User: This is a 71-residue minibinder and its target, 2,3,4,5-tetrahydropyridine-2,6-dicarboxylate N-acetyltransferase.

Target: MALIKSVRGFDPRWGSECFFADNATIVGDVEMGNECTIWFNTVLRGDVNAIRIGNKVNIQDGSVLHTLYQKSQVHIGNNVSVGHNVTIHGATIHDNVLIGMGATVLDHVVIHNNTIIAANALVLTGTEVEPNSIYAGIPAKKVKDIDPEQTQEMIEKIANNYTMYAGWYKEEQ

Starting binder: SRLRQERVDNTRAIAEEASKLEGELGPGVEKVWEALADHVDLEDEDNFKYVRKILKELLEDAKEESRKLSQ

Predicted complex (target, then binder):
Amino acid sequence: MALIKSVRGFDPRWGSECFFADNATIVGDVEMGNECTIWFNTVLRGDVNAIRIGNKVNIQDGSVLHTLYQKSQVHIGNNVSVGHNVTIHGATIHDNVLIGMGATVLDHVVIHNNTIIAANALVLTGTEVEPNSIYAGIPAKKVKDIDPEQTQEMIEKIANNYTMYAGWYKEEQ
Amino acid sequence: SRLRQERVDNTRAIAEEASKLEGELGPGVEKVWEALADHVDLEDEDNFKYVRKILKELLEDAKEESRKLSQ
Repeated sequence: MALIKSVRGFDPRWGSECFFADNATIVGDVEMGNECTIWFNTVLRGDVNAIRIGNKVNIQDGSVLHTLYQKSQVHIGNNVSVGHNVTIHGATIHDNVLIGMGATVLDHVVIHNNTIIAANALVLTGTEVEPNSIYAGIPAKKVKDIDPEQTQEMIEKIANNYTMYAGWYKEEQ
Repeated sequence: SRLRQERVDNTRAIAEEASKLEGELGPGVEKVWEALADHVDLEDEDNFKYVRKILKELLEDAKEESRKLSQ
């Protein structure tokens, strides 16, 4: 069972068909929708401000979500894949986004629909990531416009795969 | 599978070629490939075609930037 902890009178809440790895940590003011998968050694720390997650979001191994007290929140939409060892701090991420492993997303960033953030990218505070784009680098910059429909379809398949992977662990229980 | 590995190798080669042209401070096409290859099932025909299209376009961008620097 993941570490689920109430903090400051806030209890983490989630929808149906979610999966939490045994060593995931979810504390405080965290709300997520349906079919989310929270993987090994993750930390969703909603102790100093809110974390809100939509449907079919996977937060992969070692990733951390946190916020600035009274200054920022984390908001994540639907069909978002957050790669291994990603830090998301006080940012808004819209639907159909892939965040590559090792990326860092800082406060007040807004990542719009149908985007790909390359592995190890550093998305600096206040960056507005355009929809239908690929951003890469340190600091992250737009490197390409991409097709909205094909990108959405590809990212949806990734999100669906993570529900399948979670099913393997549910069978072992 | 053999097909998946062939497609991984194919897409990696495109990204590596672009990386050689970018130099150390370039946009990082190899890092785009890493994000995609880590997540995308390349046995799926639509995925393979689309990933390859993206990487080829990024390679052409790298070639054009390389030509500009040589002028």

How does the design sit?

Advisor: Its second helix lies across target strands and loops, including L98, A118, A119 and I134. The following loop meets the target helix bearing M154, K157 and I158, and the third helix runs along target residues K144 to M154. All structures and binding effects here, however plausible, are computed rather than measured.

User: What does A35L do in the binder's second helix?

Advisor: It brings a large predicted loss. Alanine rests against target A118, whereas leucine reaches L98 and G100. Binder H39 loses its hydrogen bond to target Q60, and binder V40 leaves target I158, suggesting that the extra bulk displaces the helix.

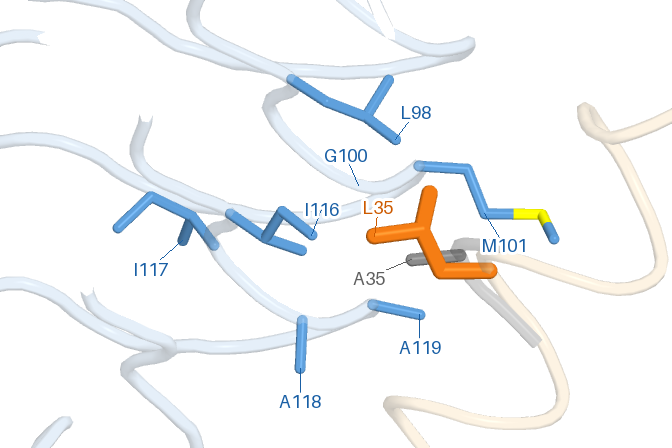
A35L near target L98, G100 and A118, with the old side chain gray, the new one orange and target residues blue. The close-ups each come from a single predicted structure, whose polar contacts are dashed; the discussion ignores those that don't recur across predictions.

User: And N47A, in the third helix?

Advisor: The modelled interaction gets weaker. Asparagine only grazes target M154 and K157, and alanine makes no lasting contact. Binder D44 also stops nestling against K157, so N47 may support that neighboring contact. The starting design remains the current lead.

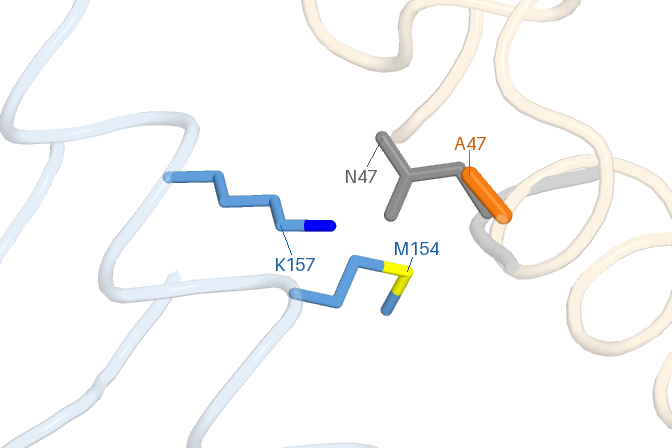
N47A beside target M154 and K157.

User: What about D61S, further along that helix?

Advisor: It is predicted to be very harmful. Aspartate forms a salt bridge with target K144, which uncharged serine cannot do, and the mutant has no reliable placement on the target.

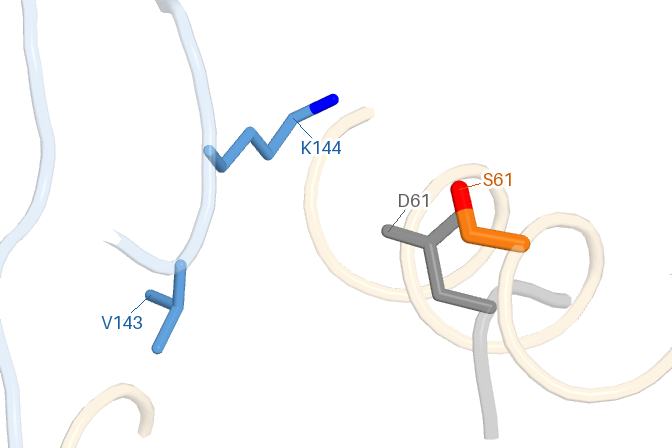
D61S with target V143 and K144.

User: How does D61Y compare?

Advisor: It is also a large predicted loss, with no dependable binding pose. A small and a large replacement both fare badly, so the missing charge opposite target K144 is a possible shared cause. D61 stays.

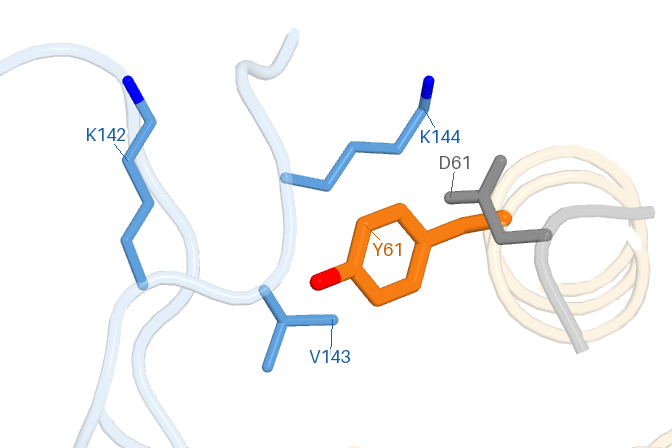
D61Y with target K142, V143 and K144.

User: What happens with D38E/H39N in the second helix?

Advisor: The pair gives a predicted gain and becomes the current lead. Glutamate keeps aspartate's contact with target M101, and also leans on H84 and hydrogen-bonds to it. Asparagine, like histidine, hydrogen-bonds to target Q60 and touches L98 and I158. This mutant alone cannot show which edit helps.

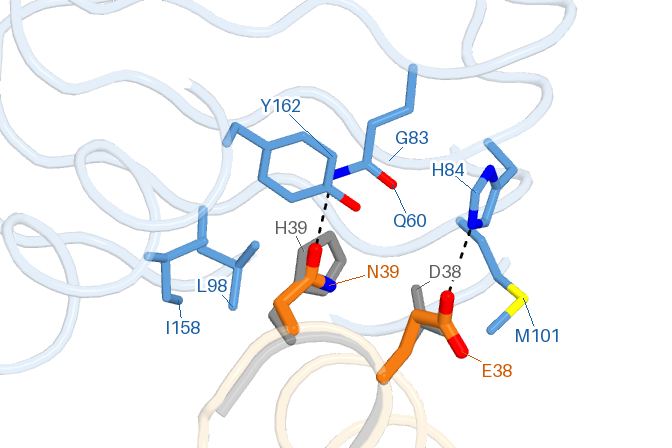
D38E/H39N among target Q60, H84, L98, M101 and I158.

User: And D46K/E57K in the third helix?

Advisor: Together they are predicted to be strongly deleterious, and no convincing complex emerges. In the current lead, D46 skims target K157 and E57 lies against target K144. Lysines there could be repelled by both, though neither edit can be singled out.

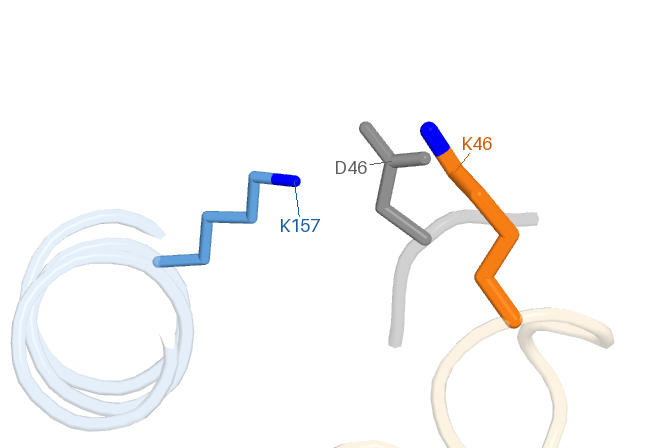
D46K near target K157, with the mutant laid onto the earlier design's pose.

User: What does N39Q do?

Advisor: It is predicted to be harmful. Glutamine keeps asparagine's contacts with target Q60, L98 and I158 and adds a hydrogen bond to Y162, while binder E57 gains a salt bridge with target K144. These contacts do not explain the loss. Perhaps the longer side chain fits less comfortably, and N39 stays.

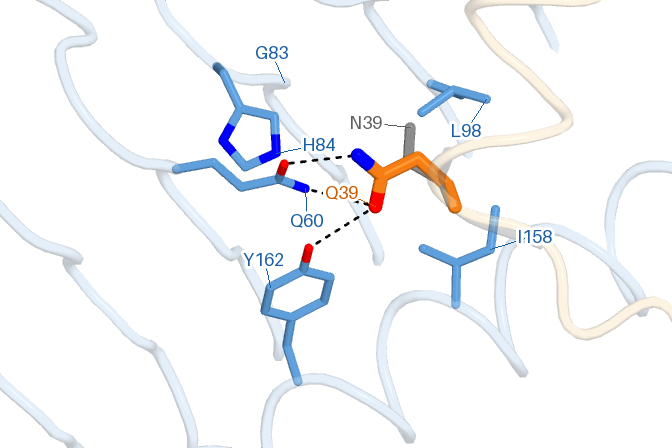
N39Q among target Q60, L98, I158 and Y162.

User: What about L36T in the second helix?

Advisor: The edit is predicted to be neutral and is not kept. Leucine touches target M154, while the smaller threonine meets I116. Binder L25 replaces P27 against target V143, and the D61 salt bridge disappears without an overall penalty, so that bridge alone may not explain the earlier losses at 61.

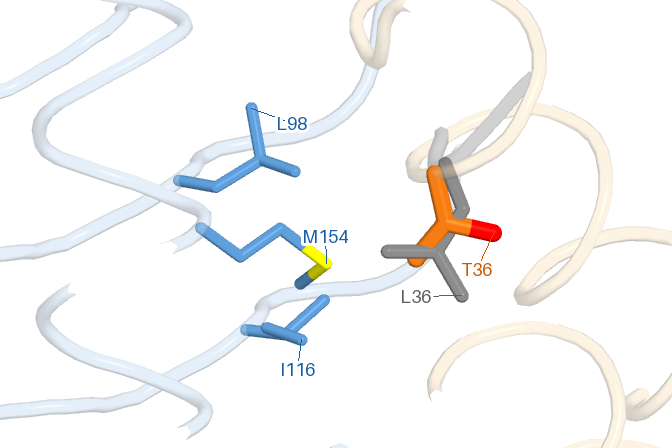
L36T with target L98, I116 and M154.

User: And E34V, in the same helix?

Advisor: The modelled interaction stays about the same. Glutamate brushes target M101 and A119, and valine settles against both. Its nonpolar surface suits them, but the added contact brings no clear benefit, so E34 remains.

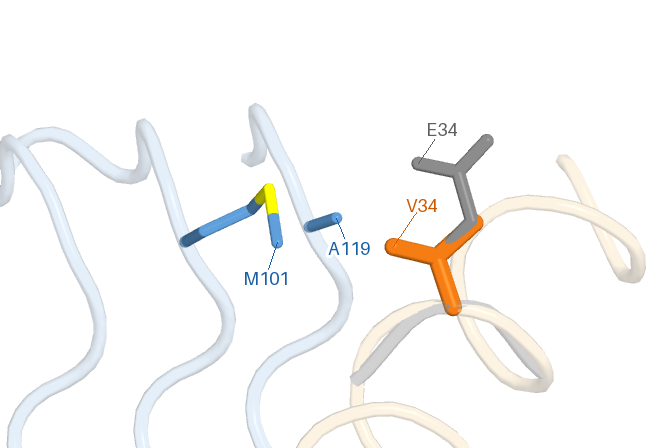
E34V beside target M101 and A119.

User: How does Y50A fare in the third helix?

Advisor: It is predicted to be harmless. Tyrosine lies against target D147, Q150, T151 and M154, hydrogen-bonding to T151 and the D147 backbone, whereas alanine just brushes M154. Other contacts shift, including a new salt bridge from binder E24 to target K141, which may compensate.

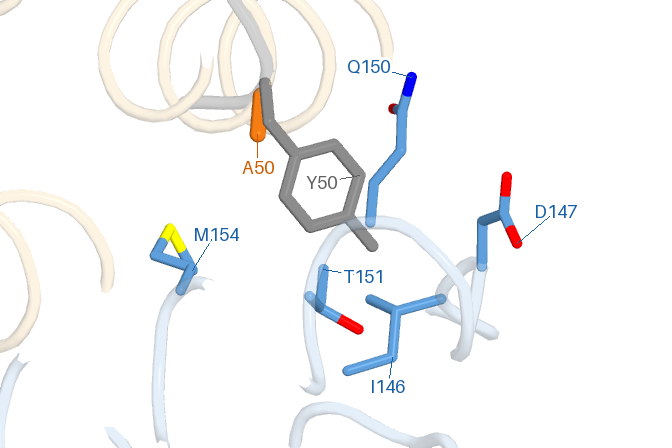
Y50A facing target D147, Q150, T151 and M154.

User: And Y50N?

Advisor: Again there is no clear predicted gain or loss. Asparagine touches only target Q150, while binder I54 gains contact with target K144 and binder E57 forms a salt bridge to it. Tyrosine stays in the current lead, but both replacements suggest that its ring and hydrogen bonds are dispensable.

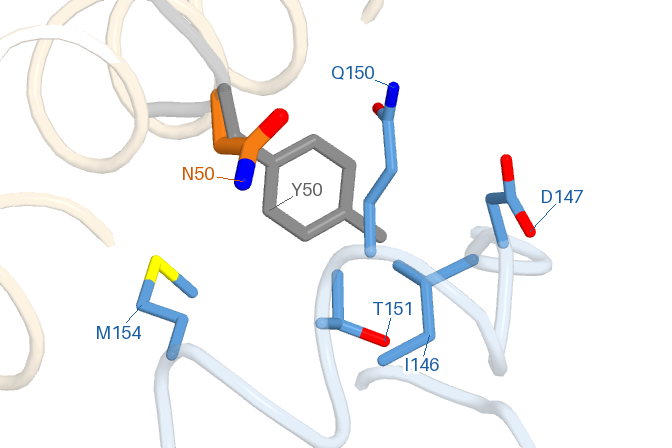
Y50N facing target D147, Q150, T151 and M154.

User: What happens with E38D, restoring the original residue?

Advisor: The modelled interaction gets stronger, making this the current lead. Aspartate lies less closely against target H84 but keeps the hydrogen bond and the M101 contact. Binder L25 takes over from P27 at target V143, and E57 replaces D61 in the salt bridge with target K144. Neutral mutants show similar shifts, so the cause is unclear. However, H39N is now the only difference from the start, which credits it with a predicted gain of its own.

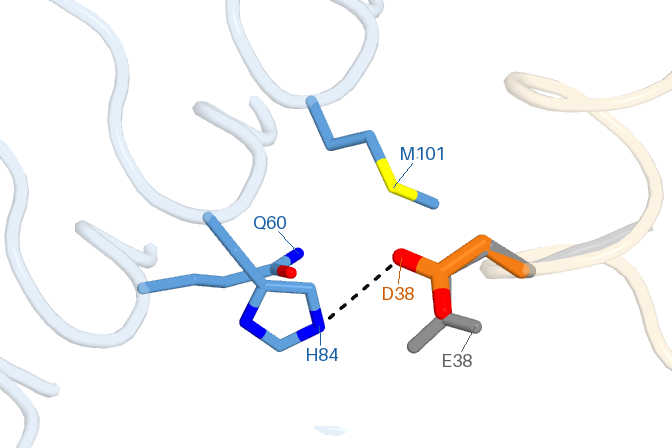
E38D with target Q60, H84 and M101.

User: What about G28K in the second helix?

Advisor: It is predicted to be beneficial and joins H39N in the current lead. Glycine scarcely reaches target A136, while lysine lies against A136 and G137. No salt bridge appears, so the benefit may come from its long hydrocarbon stem covering that surface, or from a steadier helix once glycine is gone.

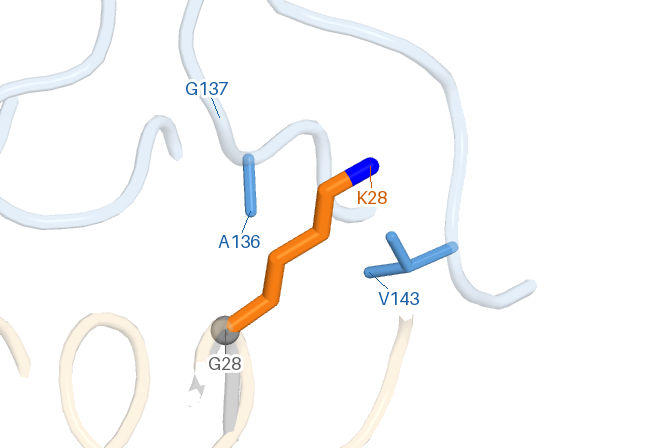
G28K with target A136, G137 and V143.

User: And L36K/D44E?

Advisor: The result is a large predicted loss, with no trustworthy pose. L36K puts a charge where leucine meets nonpolar target M154. D44E lengthens the binder's loop residue that forms a salt bridge with target K157. Burying lysine is a plausible cost, but either edit could be responsible.

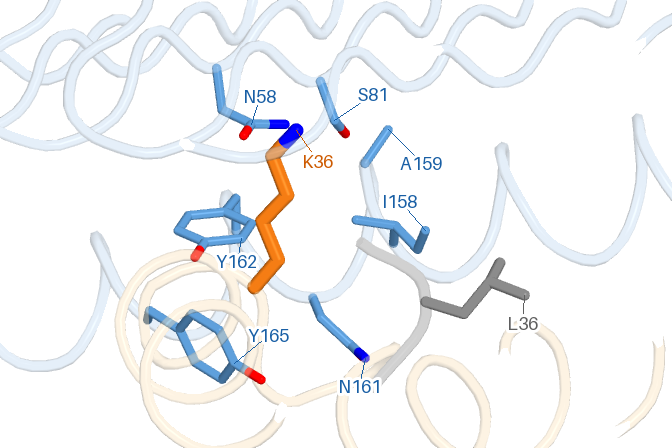
L36K near target I158, N161 and Y162, with the mutant laid onto the earlier design's pose.

User: What does A35R/L36D do?

Advisor: The modelled interaction gets much weaker, and the binder's placement becomes uncertain. Small A35 against target A118 and nonpolar L36 against target M154 both give way to charged residues. Crowding at 35 would fit the A35L result, and burying a charge at 36 would fit L36K/D44E, but their shares cannot be separated.

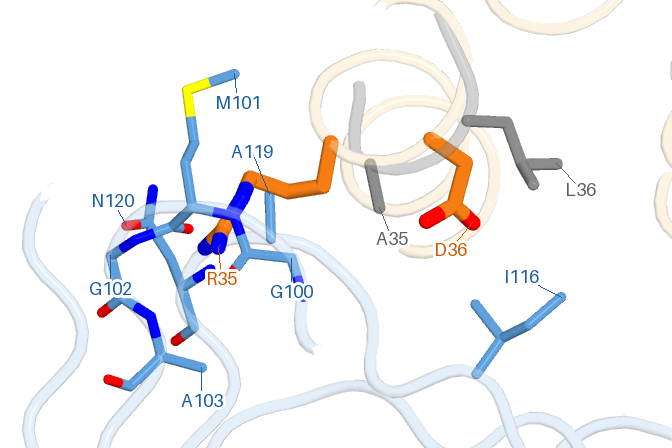
A35R/L36D near target G100, M101, I116 and A119, with the mutant laid onto the earlier design's pose.

User: How about D38A?

Advisor: It is predicted to be neutral and is not carried forward. Alanine gives up aspartate's hydrogen bond to target H84 and only grazes M101, which suggests that the bond contributes little overall.

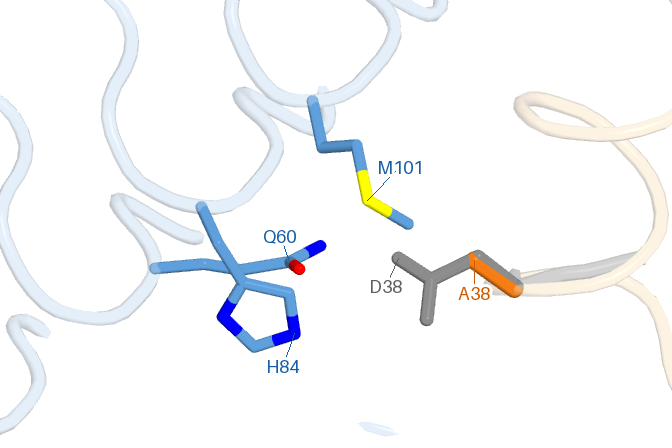
D38A with target Q60, H84 and M101.

User: And K31R in the second helix?

Advisor: It is predicted to be harmless, with no gain, so K31 stays. Both residues rest against target A119 and hydrogen-bond to it backbone to backbone, an interaction that needs no particular side-chain tip.

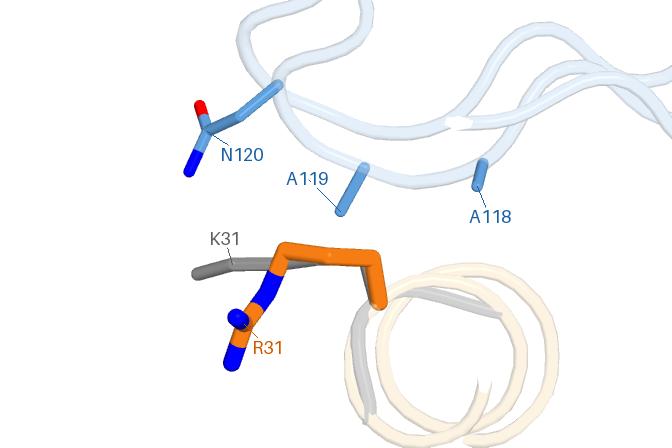
K31R beside target A118, A119 and N120.

User: Which design comes out best overall?

Advisor: G28K/H39N, with a large predicted gain over the start and a confidently modelled interface.

Its sequence is: SRLRQERVDNTRAIAEEASKLEGELGPKVEKVWEALADNVDLEDEDNFKYVRKILKELLEDAKEESRKLSQ

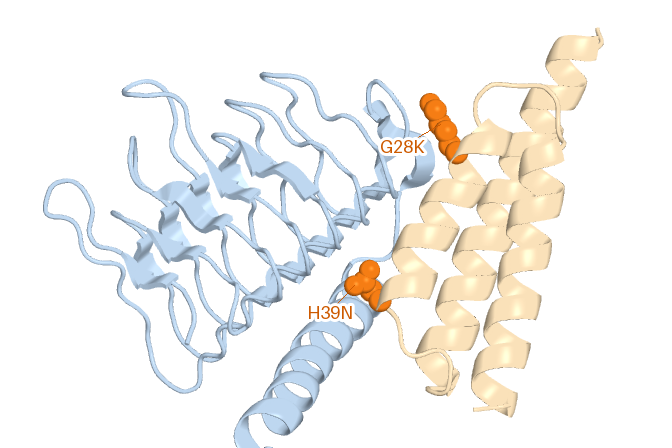
The whole final complex, with the target pale blue, the binder pale orange and the side chains that differ from the start as orange spheres.

User: What does this target want from a binder?

Advisor: The predictions favor a closely fitting second helix. That means lysine over glycine at binder position 28, against target A136 and G137, and a small residue at 35, against target A118. At 39, asparagine hydrogen-bonds to target Q60 beside L98 and I158, and is preferred to histidine or glutamine. Leucine or threonine suits 36. Binder L25, V32 and V40 supply further nonpolar contacts, though their importance is untested.

The predictions also favor keeping binder N47 and the acidic residues near target K157 and K144: D44, D46, E57 and D61. The evidence is direct for N47 and D61, although the best design lacks D61's salt bridge, while the others change only in pairs.

Binder positions 31, 34, 38 and 50 tolerate the replacements tried. The changes to avoid are bulk at 35 and, more tentatively, charge at 36 or positive residues facing the target's lysines.